# Minibinder substitutions against small ribosomal subunit protein cS23

The target is small ribosomal subunit protein cS23 from Euglena myxocylindracea.

Target sequence: MQKFVWKVVCLENKIAICLDQQLADKTSPVTEYFFWPQSDAWDELNKLLESKPWITLSNRIFVLNILTDLINYWDEKKSFDQSDWPLLKEKFPDVVFIYIK

Starting binder sequence: GKIKIYIFYDKLGEVDEAEADVDSDSEEAEKRIIDLLQALRDVDLNYLSRKQRQKIVKVLAESIEKLVKEGKEVKEAQKIFLEKAKEVIKNN

Predicted complex (target, then binder):
Amino acid sequence: MQKFVWKVVCLENKIAICLDQQLADKTSPVTEYFFWPQSDAWDELNKLLESKPWITLSNRIFVLNILTDLINYWDEKKSFDQSDWPLLKEKFPDVVFIYIK
Amino acid sequence: GKIKIYIFYDKLGEVDEAEADVDSDSEEAEKRIIDLLQALRDVDLNYLSRKQRQKIVKVLAESIEKLVKEGKEVKEAQKIFLEKAKEVIKNN
Repeated sequence: MQKFVWKVVCLENKIAICLDQQLADKTSPVTEYFFWPQSDAWDELNKLLESKPWITLSNRIFVLNILTDLINYWDEKKSFDQSDWPLLKEKFPDVVFIYIK
Repeated sequence: GKIKIYIFYDKLGEVDEAEADVDSDSEEAEKRIIDLLQALRDVDLNYLSRKQRQKIVKVLAESIEKLVKEGKEVKEAQKIFLEKAKEVIKNN
């Protein structure tokens, strides 16, 4: 089974988002970092993932749904704060958050 | 000033923290830090012990200080970070 992990770097007024694939003995980058809201990270990541034929349709839909939820959460809150960690862990259990504040 | 680095692990409920002392948090510094974080992707945090991860976050904070405060080149900072991270993994 393909296993994917979103990594989100939380900055003051933006987030940087990338996708990694977990393999048996290492993690391999799938995408570079894309910024939200300064660029349309969802559209860019959707196009990029669609271009990778080894990613199954079901896995692509799954990871993009998580991305949509991350962006919607960001748009509502305008931040990911470390004080939100209990809620973030509950809503995004498979996402790695890196706060740089 | 100081910045704090937190890494939250989704499945373990663990938080690893370190601080970096930087003289700027400009947009240019942010971009350089993101470029450095490309190297963190080469370190598979999910297969490391909590102790190893804590040491790696501290090494990352040191690399950020050198990158931003001392003006070290991104590729050199990435190389040094990875060398130190490999030592942490090898010693544990």

All structures and outcomes described here are computed predictions, not laboratory measurements.

## 1. Asp44Tyr

Asp44Tyr, in a binder loop, ranks worse than the starting design, which remains the template (the best design so far). Asp44 rests against target Lys26 and hydrogen-bonds to Thr27, whereas the mutant cannot be placed reliably on the target. A short hydrogen-bond acceptor probably fits this target loop better than a bulky ring.

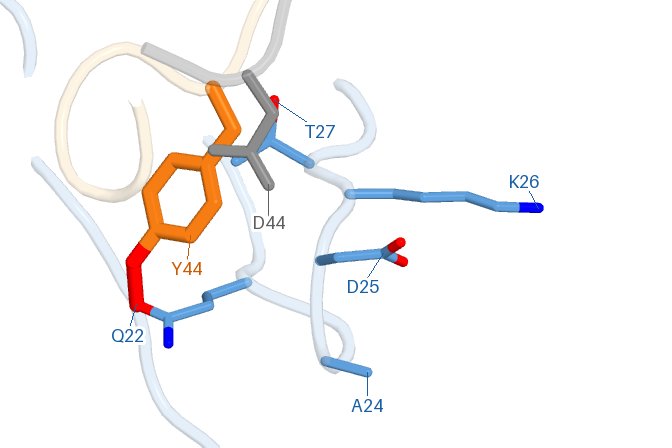
Asp44Tyr near target Lys26 and Thr27, with the old side chain in gray, the new one in orange and target residues in blue. Here and below, any dashes link polar atoms that lie close in one sampled model; the text counts only contacts that most of the models share.

## 2. Ile34Val

The modelled interface improves with Ile34Val, in the binder's first helix. Both side chains contact target Tyr33 and Phe35, but valine exchanges target Val9 and Leu11 for Ala16. Binder Ile5 and Ile33 also reach target Ile100, suggesting that the smaller hydrophobic residue lets its neighbours settle closer. This mutant becomes the template.

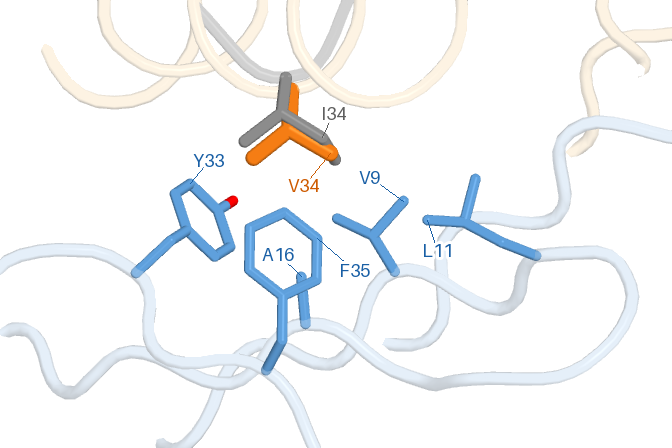
Ile34Val among target Val9, Leu11, Ala16, Tyr33 and Phe35.

## 3. Lys11Asp

Lys11Asp ranks slightly lower and is not kept. In the loop after the binder's first strand, Lys11 only grazes target Pro93 and Asp94. Asp11 gains a hydrogen bond from its backbone to target Lys89, but placing a negative charge near target Asp94 may offset that gain.

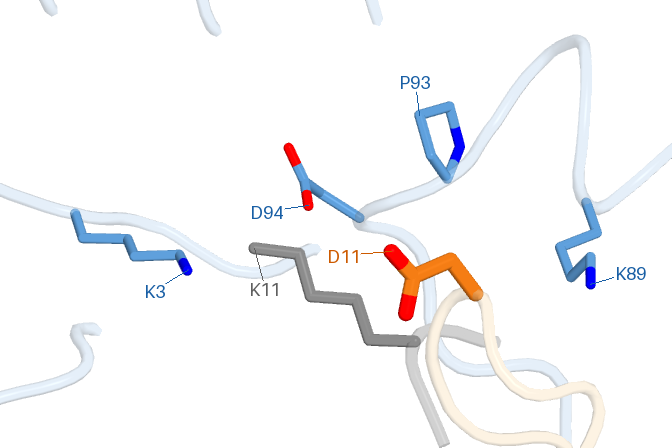
Lys11Asp beside target Lys89, Pro93 and Asp94.

## 4. Lys4Gln and Ile33Phe

Predicted affinity falls sharply when Lys4Gln and Ile33Phe are combined, so the template stays. On the binder's first strand, position 4 keeps its backbone hydrogen bond with target Lys101. In the helix, Phe33 reaches target Val9 and Ile98 as well as the original partner, Ile100.

Some contacts form elsewhere, but binder Ile5 loses target Ile100, and binder Glu30 loses its salt bridge to target Lys14. The ring may crowd the interface, although neither substitution is tested alone.

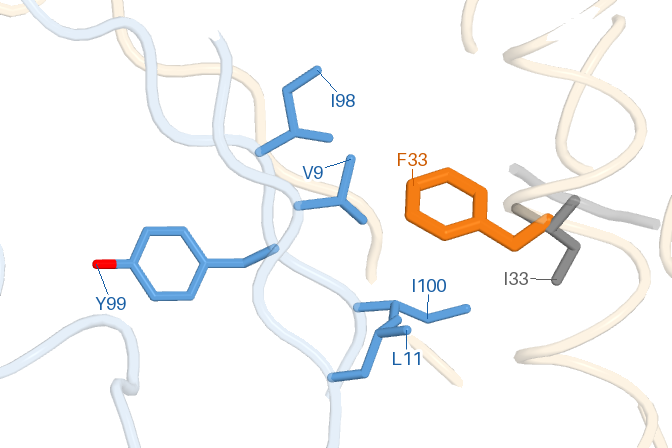
Ile33Phe with target Val9, Ile98 and Ile100.

## 5. Tyr6Glu

Tyr6Glu ranks about level with the template and is not adopted. Tyr6, on the binder's first strand, lies against target Gln82 and Tyr99. Glutamate hydrogen-bonds to Gln82 while retaining both the packing and the backbone pairing with Tyr99. That pairing may matter more here than an aromatic ring.

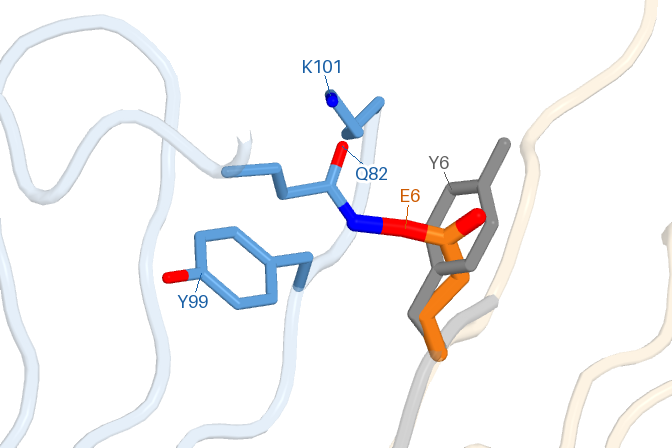
Tyr6Glu alongside target Gln82, Tyr99 and Lys101.

## 6. Asp10Gly and Asn46Leu

The mutant carrying the loop substitutions Asp10Gly and Asn46Leu is expected to be a much stronger binder, and it becomes the template. Where Asp10 leans on target Pro93, Gly10 forms a backbone hydrogen bond with target Val95, and binder Tyr9 gains contact with target Val96. Position 46 stays peripheral: asparagine skims target Gln22, and leucine skims Gln22 and Val5.

Glycine's flexibility plausibly extends the pairing between binder and target strands, while also removing a negative charge near target Asp94. The gain cannot, however, be assigned to either substitution alone.

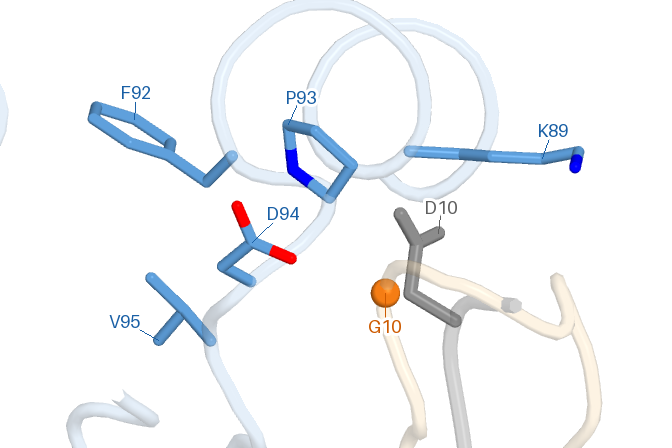
Asp10Gly next to target Pro93, Asp94 and Val95.

## 7. Phe8Gln and Val34Tyr

Together, Phe8Gln and Val34Tyr probably rank worse, and neither is carried forward. Phe8, on the binder's first strand, nestles among target Trp85, Leu88, Lys89 and Phe97. Glutamine adds hydrogen bonds to target Tyr99 and the Trp85 backbone but gives up Leu88 and Lys89. In the helix, Tyr34 touches target Ala16 along with Tyr33 and Phe35. Either reduced hydrophobic packing at position 8 or extra bulk at 34 could be unfavorable.

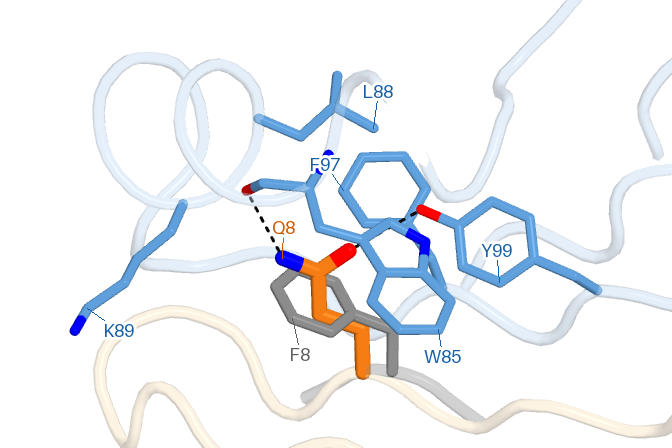
Phe8Gln among target Trp85, Leu88, Lys89, Phe97 and Tyr99.

## 8. Arg41Phe

Arg41Phe ranks far lower, leaving the template in place. From the binder's first helix, Arg41 packs against target Cys18 and Pro29, forms a salt bridge with Asp20 and hydrogen-bonds to the Thr31 backbone. Phenylalanine offers neither the charge nor the hydrogen-bond donors, which may be why no dependable bound arrangement emerges.

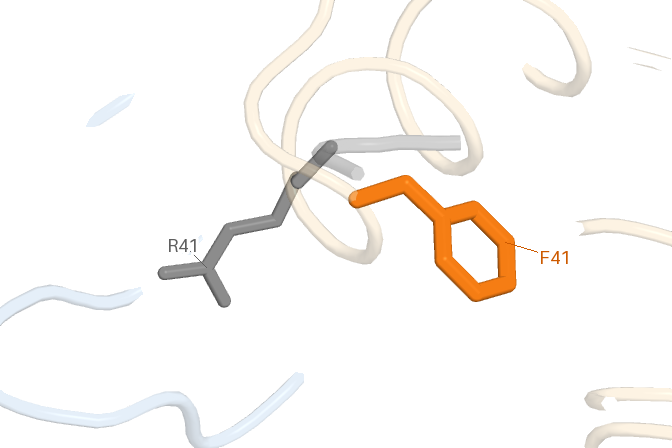
Arg41Phe, with the template binder overlaid on the mutant's pose.

## 9. Gly10Gln

With Gly10Gln the modelled interface deteriorates greatly, so glycine stays. Glutamine contacts target Lys89, Pro93 and Phe97 and hydrogen-bonds to the backbone of Phe92 and Val95. However, the backbone-to-backbone bond with Val95 disappears, and binder Phe8 no longer packs against target Phe97. The added side chain seems to come at the expense of close strand pairing.

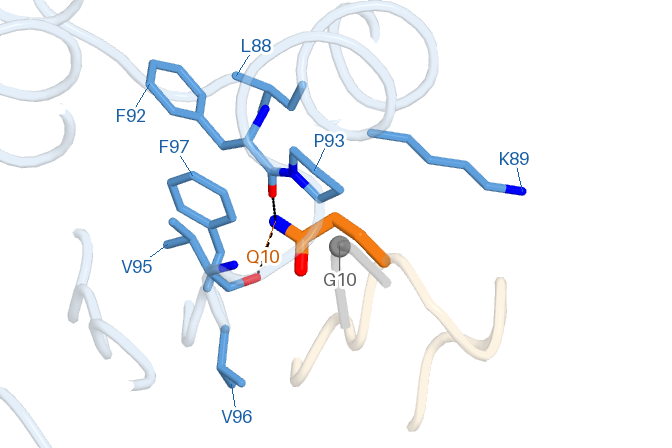
Gly10Gln near target Lys89, Phe92, Pro93, Val95 and Phe97.

## 10. Phe8Tyr

Predicted affinity is essentially unchanged by Phe8Tyr, and the template keeps phenylalanine. Tyrosine preserves the contacts with target Trp85 and Phe97, including the backbone pairing with the latter. It loses target Leu88 and Lys89 but hydrogen-bonds to the Trp85 backbone, apparently an even exchange when the aromatic ring remains.

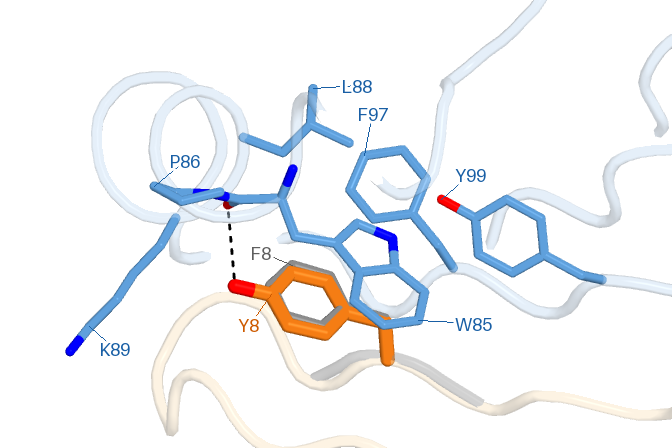
Phe8Tyr with target Trp85, Leu88, Lys89 and Phe97.

## 11. Arg41Leu and Tyr47Gln

Pairing Arg41Leu with Tyr47Gln gives a mutant that ranks far worse and is set aside. In the template, Arg41 forms its salt bridge with target Asp20, while loop residue Tyr47 hydrogen-bonds to the target's Leu23 backbone and lies against Ala24 and Asp25. The mutant's placement is too uncertain to show new contacts. Given Arg41Phe, losing arginine is the likelier cause, though Tyr47Gln may contribute.

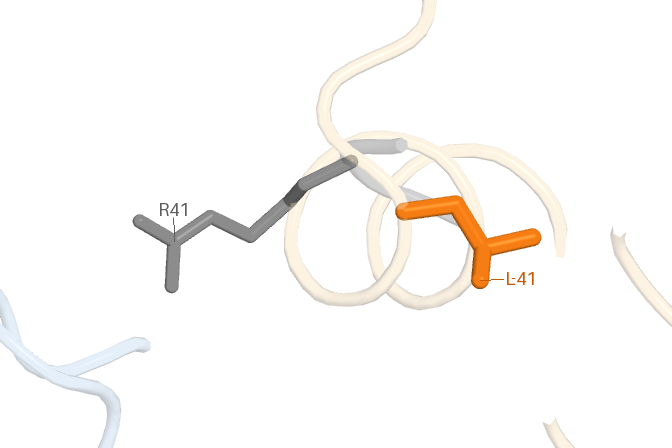
Arg41Leu, with the template binder superimposed on the new pose.

## 12. Gly10Phe

Gly10Phe is expected to give a weaker binder and is not retained. The ring contacts target Pro93 along with Trp85, Leu88, Lys89 and Phe97, the patch that binder Phe8 already occupies. Phe8 loses Trp85, and the backbone bond to target Val95 is gone. The two rings appear to compete for one site.

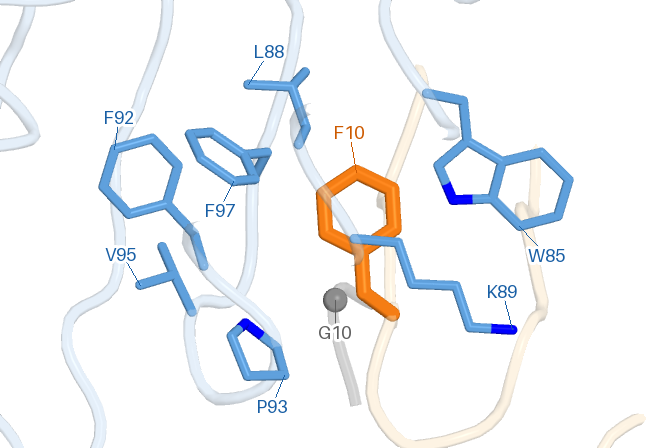
Gly10Phe among target Trp85, Leu88, Lys89, Pro93 and Phe97.

## 13. Asp44Pro

Predicted affinity falls with Asp44Pro, so the template is unchanged. Binder Asp44 hydrogen-bonds to both the side chain and the backbone of target Thr27, whereas proline only brushes target Asp25 and Thr27. As with tyrosine here, the loss of a compact polar anchor is a likely explanation.

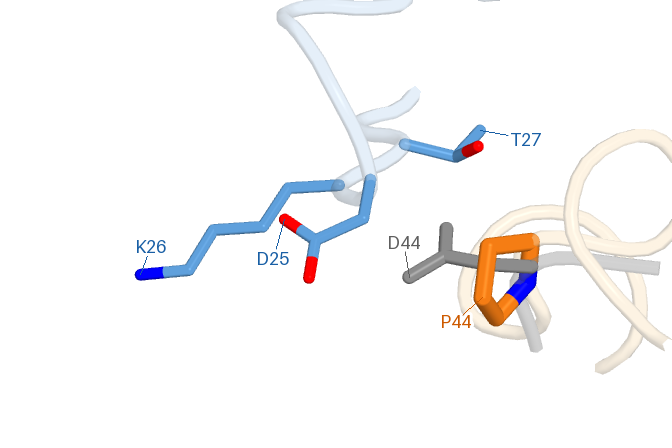
Asp44Pro beside target Asp25, Lys26 and Thr27.

## 14. Gln38Trp and Arg41Phe

The helix mutant with Gln38Trp and Arg41Phe ranks much lower and is dropped. Binder Gln38 normally sits against target Tyr33, a helical turn from Arg41, but the mutant has no trustworthy docked position. Arg41Phe alone already causes a large decline, so this shows only that tryptophan does not compensate for it.

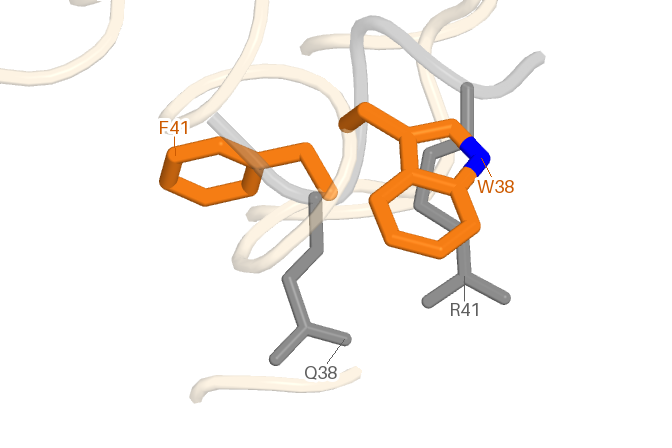
Gln38Trp and Arg41Phe, with the template binder laid over the mutant's pose.

## 15. Phe8Ile

The modelled interface deteriorates with Phe8Ile, and phenylalanine is retained. Isoleucine keeps the backbone bond with target Phe97 and still touches Trp85 and Phe97, but misses Leu88 and Lys89. Tyrosine loses those same contacts without penalty, so its flat ring or its extra hydrogen bond probably supplies something that a branched aliphatic side chain cannot.

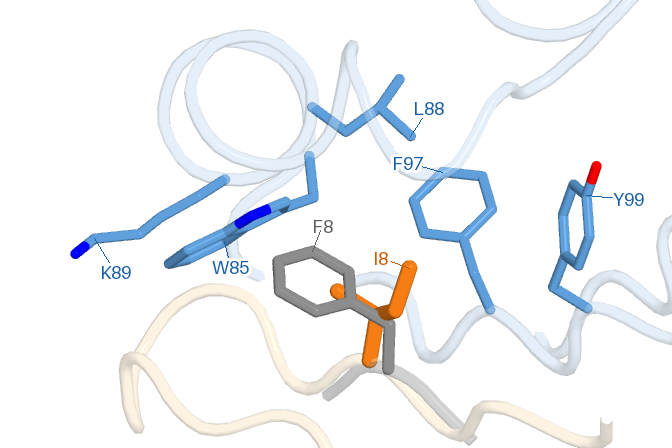
Phe8Ile near target Trp85, Leu88, Lys89 and Phe97.

## 16. Tyr47Lys

Tyr47Lys makes little difference to the ranking and does not enter the template. Lysine gives up tyrosine's hydrogen bond to the target's Leu23 backbone and its contact with Ala24, but forms a salt bridge with target Asp25. This acidic target loop seems to accept either kind of polar partner.

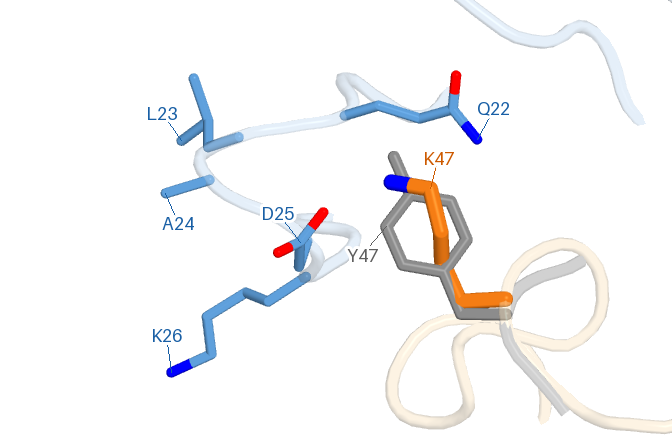
Tyr47Lys alongside target Leu23, Ala24 and Asp25.

## 17. Arg41Tyr

A much weaker binder is predicted for Arg41Tyr, so arginine stays. As in every other mutant at this position, the bound pose is unresolved. Tyrosine can donate a hydrogen bond, but that apparently cannot replace a flexible, positive side chain that reaches both target Asp20 and the Thr31 backbone.

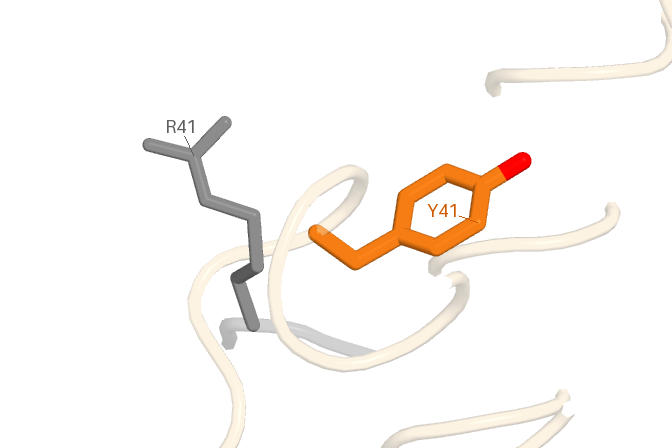
Arg41Tyr, with the template binder aligned to the new pose.

## 18. Ile3Tyr

Predicted affinity rises with Ile3Tyr, which is carried forward. Near the start of the binder's first strand, Ile3 contacts target Ile100, while tyrosine spans both Ile100 and Lys101. The broader side chain may help secure this end of the paired strands.

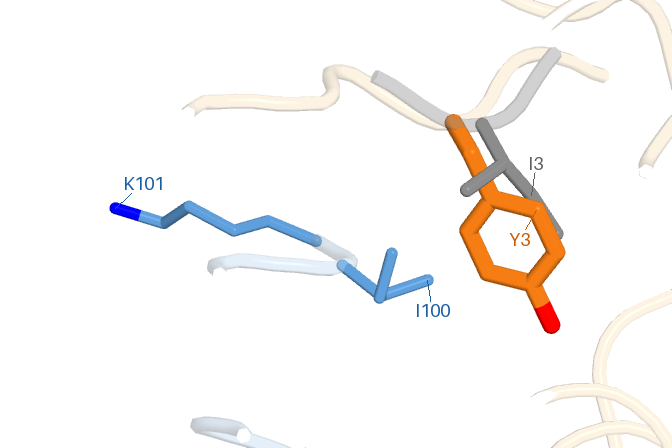
Ile3Tyr with target Ile100 and Lys101.

## What the target wants from a binder

The best-ranked design carries Ile3Tyr, Asp10Gly, Ile34Val and Asn46Leu. It ranks far better than the start, and its interface is predicted with confidence.

Final binder sequence: GKYKIYIFYGKLGEVDEAEADVDSDSEEAEKRIVDLLQALRDVDLLYLSRKQRQKIVKVLAESIEKLVKEGKEVKEAQKIFLEKAKEVIKNN

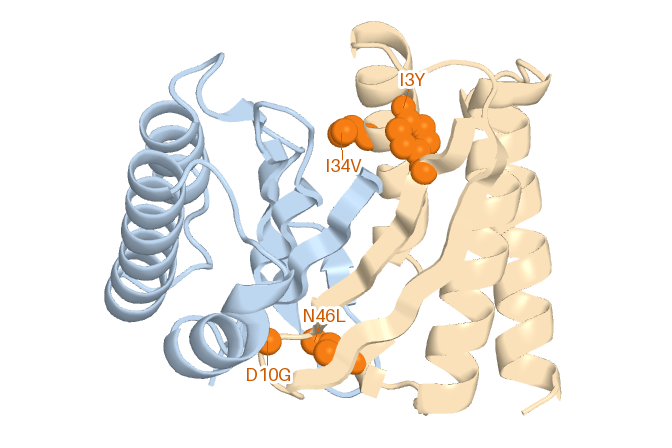
The whole final complex, with the target in pale blue, the binder in pale orange and side chains that differ from the start as orange spheres.

The predictions favor a binder strand that pairs with the target's C-terminal strand, with backbone bonds from binder positions 4, 6, 8 and 10 to target Lys101, Tyr99, Phe97 and Val95. Along it they prefer tyrosine at 3, an aromatic ring at 8 against target Trp85 and Phe97, and glycine at 10. Position 6 accepts tyrosine or glutamate.

In the binder's helix and the following loop, they favor a small hydrophobic residue at 34 against target Tyr33 and Phe35, arginine at 41 facing target Asp20, and aspartate at 44 bonded to target Thr27. Position 47 accepts tyrosine or lysine.

The predictions argue most clearly against replacing binder Arg41 with a hydrophobic or aromatic residue, removing the Asp44 hydrogen bonds, or putting a large side chain at 10, even one that adds contacts. Extra bulk at 33 or 34 is also suspect, though it is seen only in combination with other substitutions.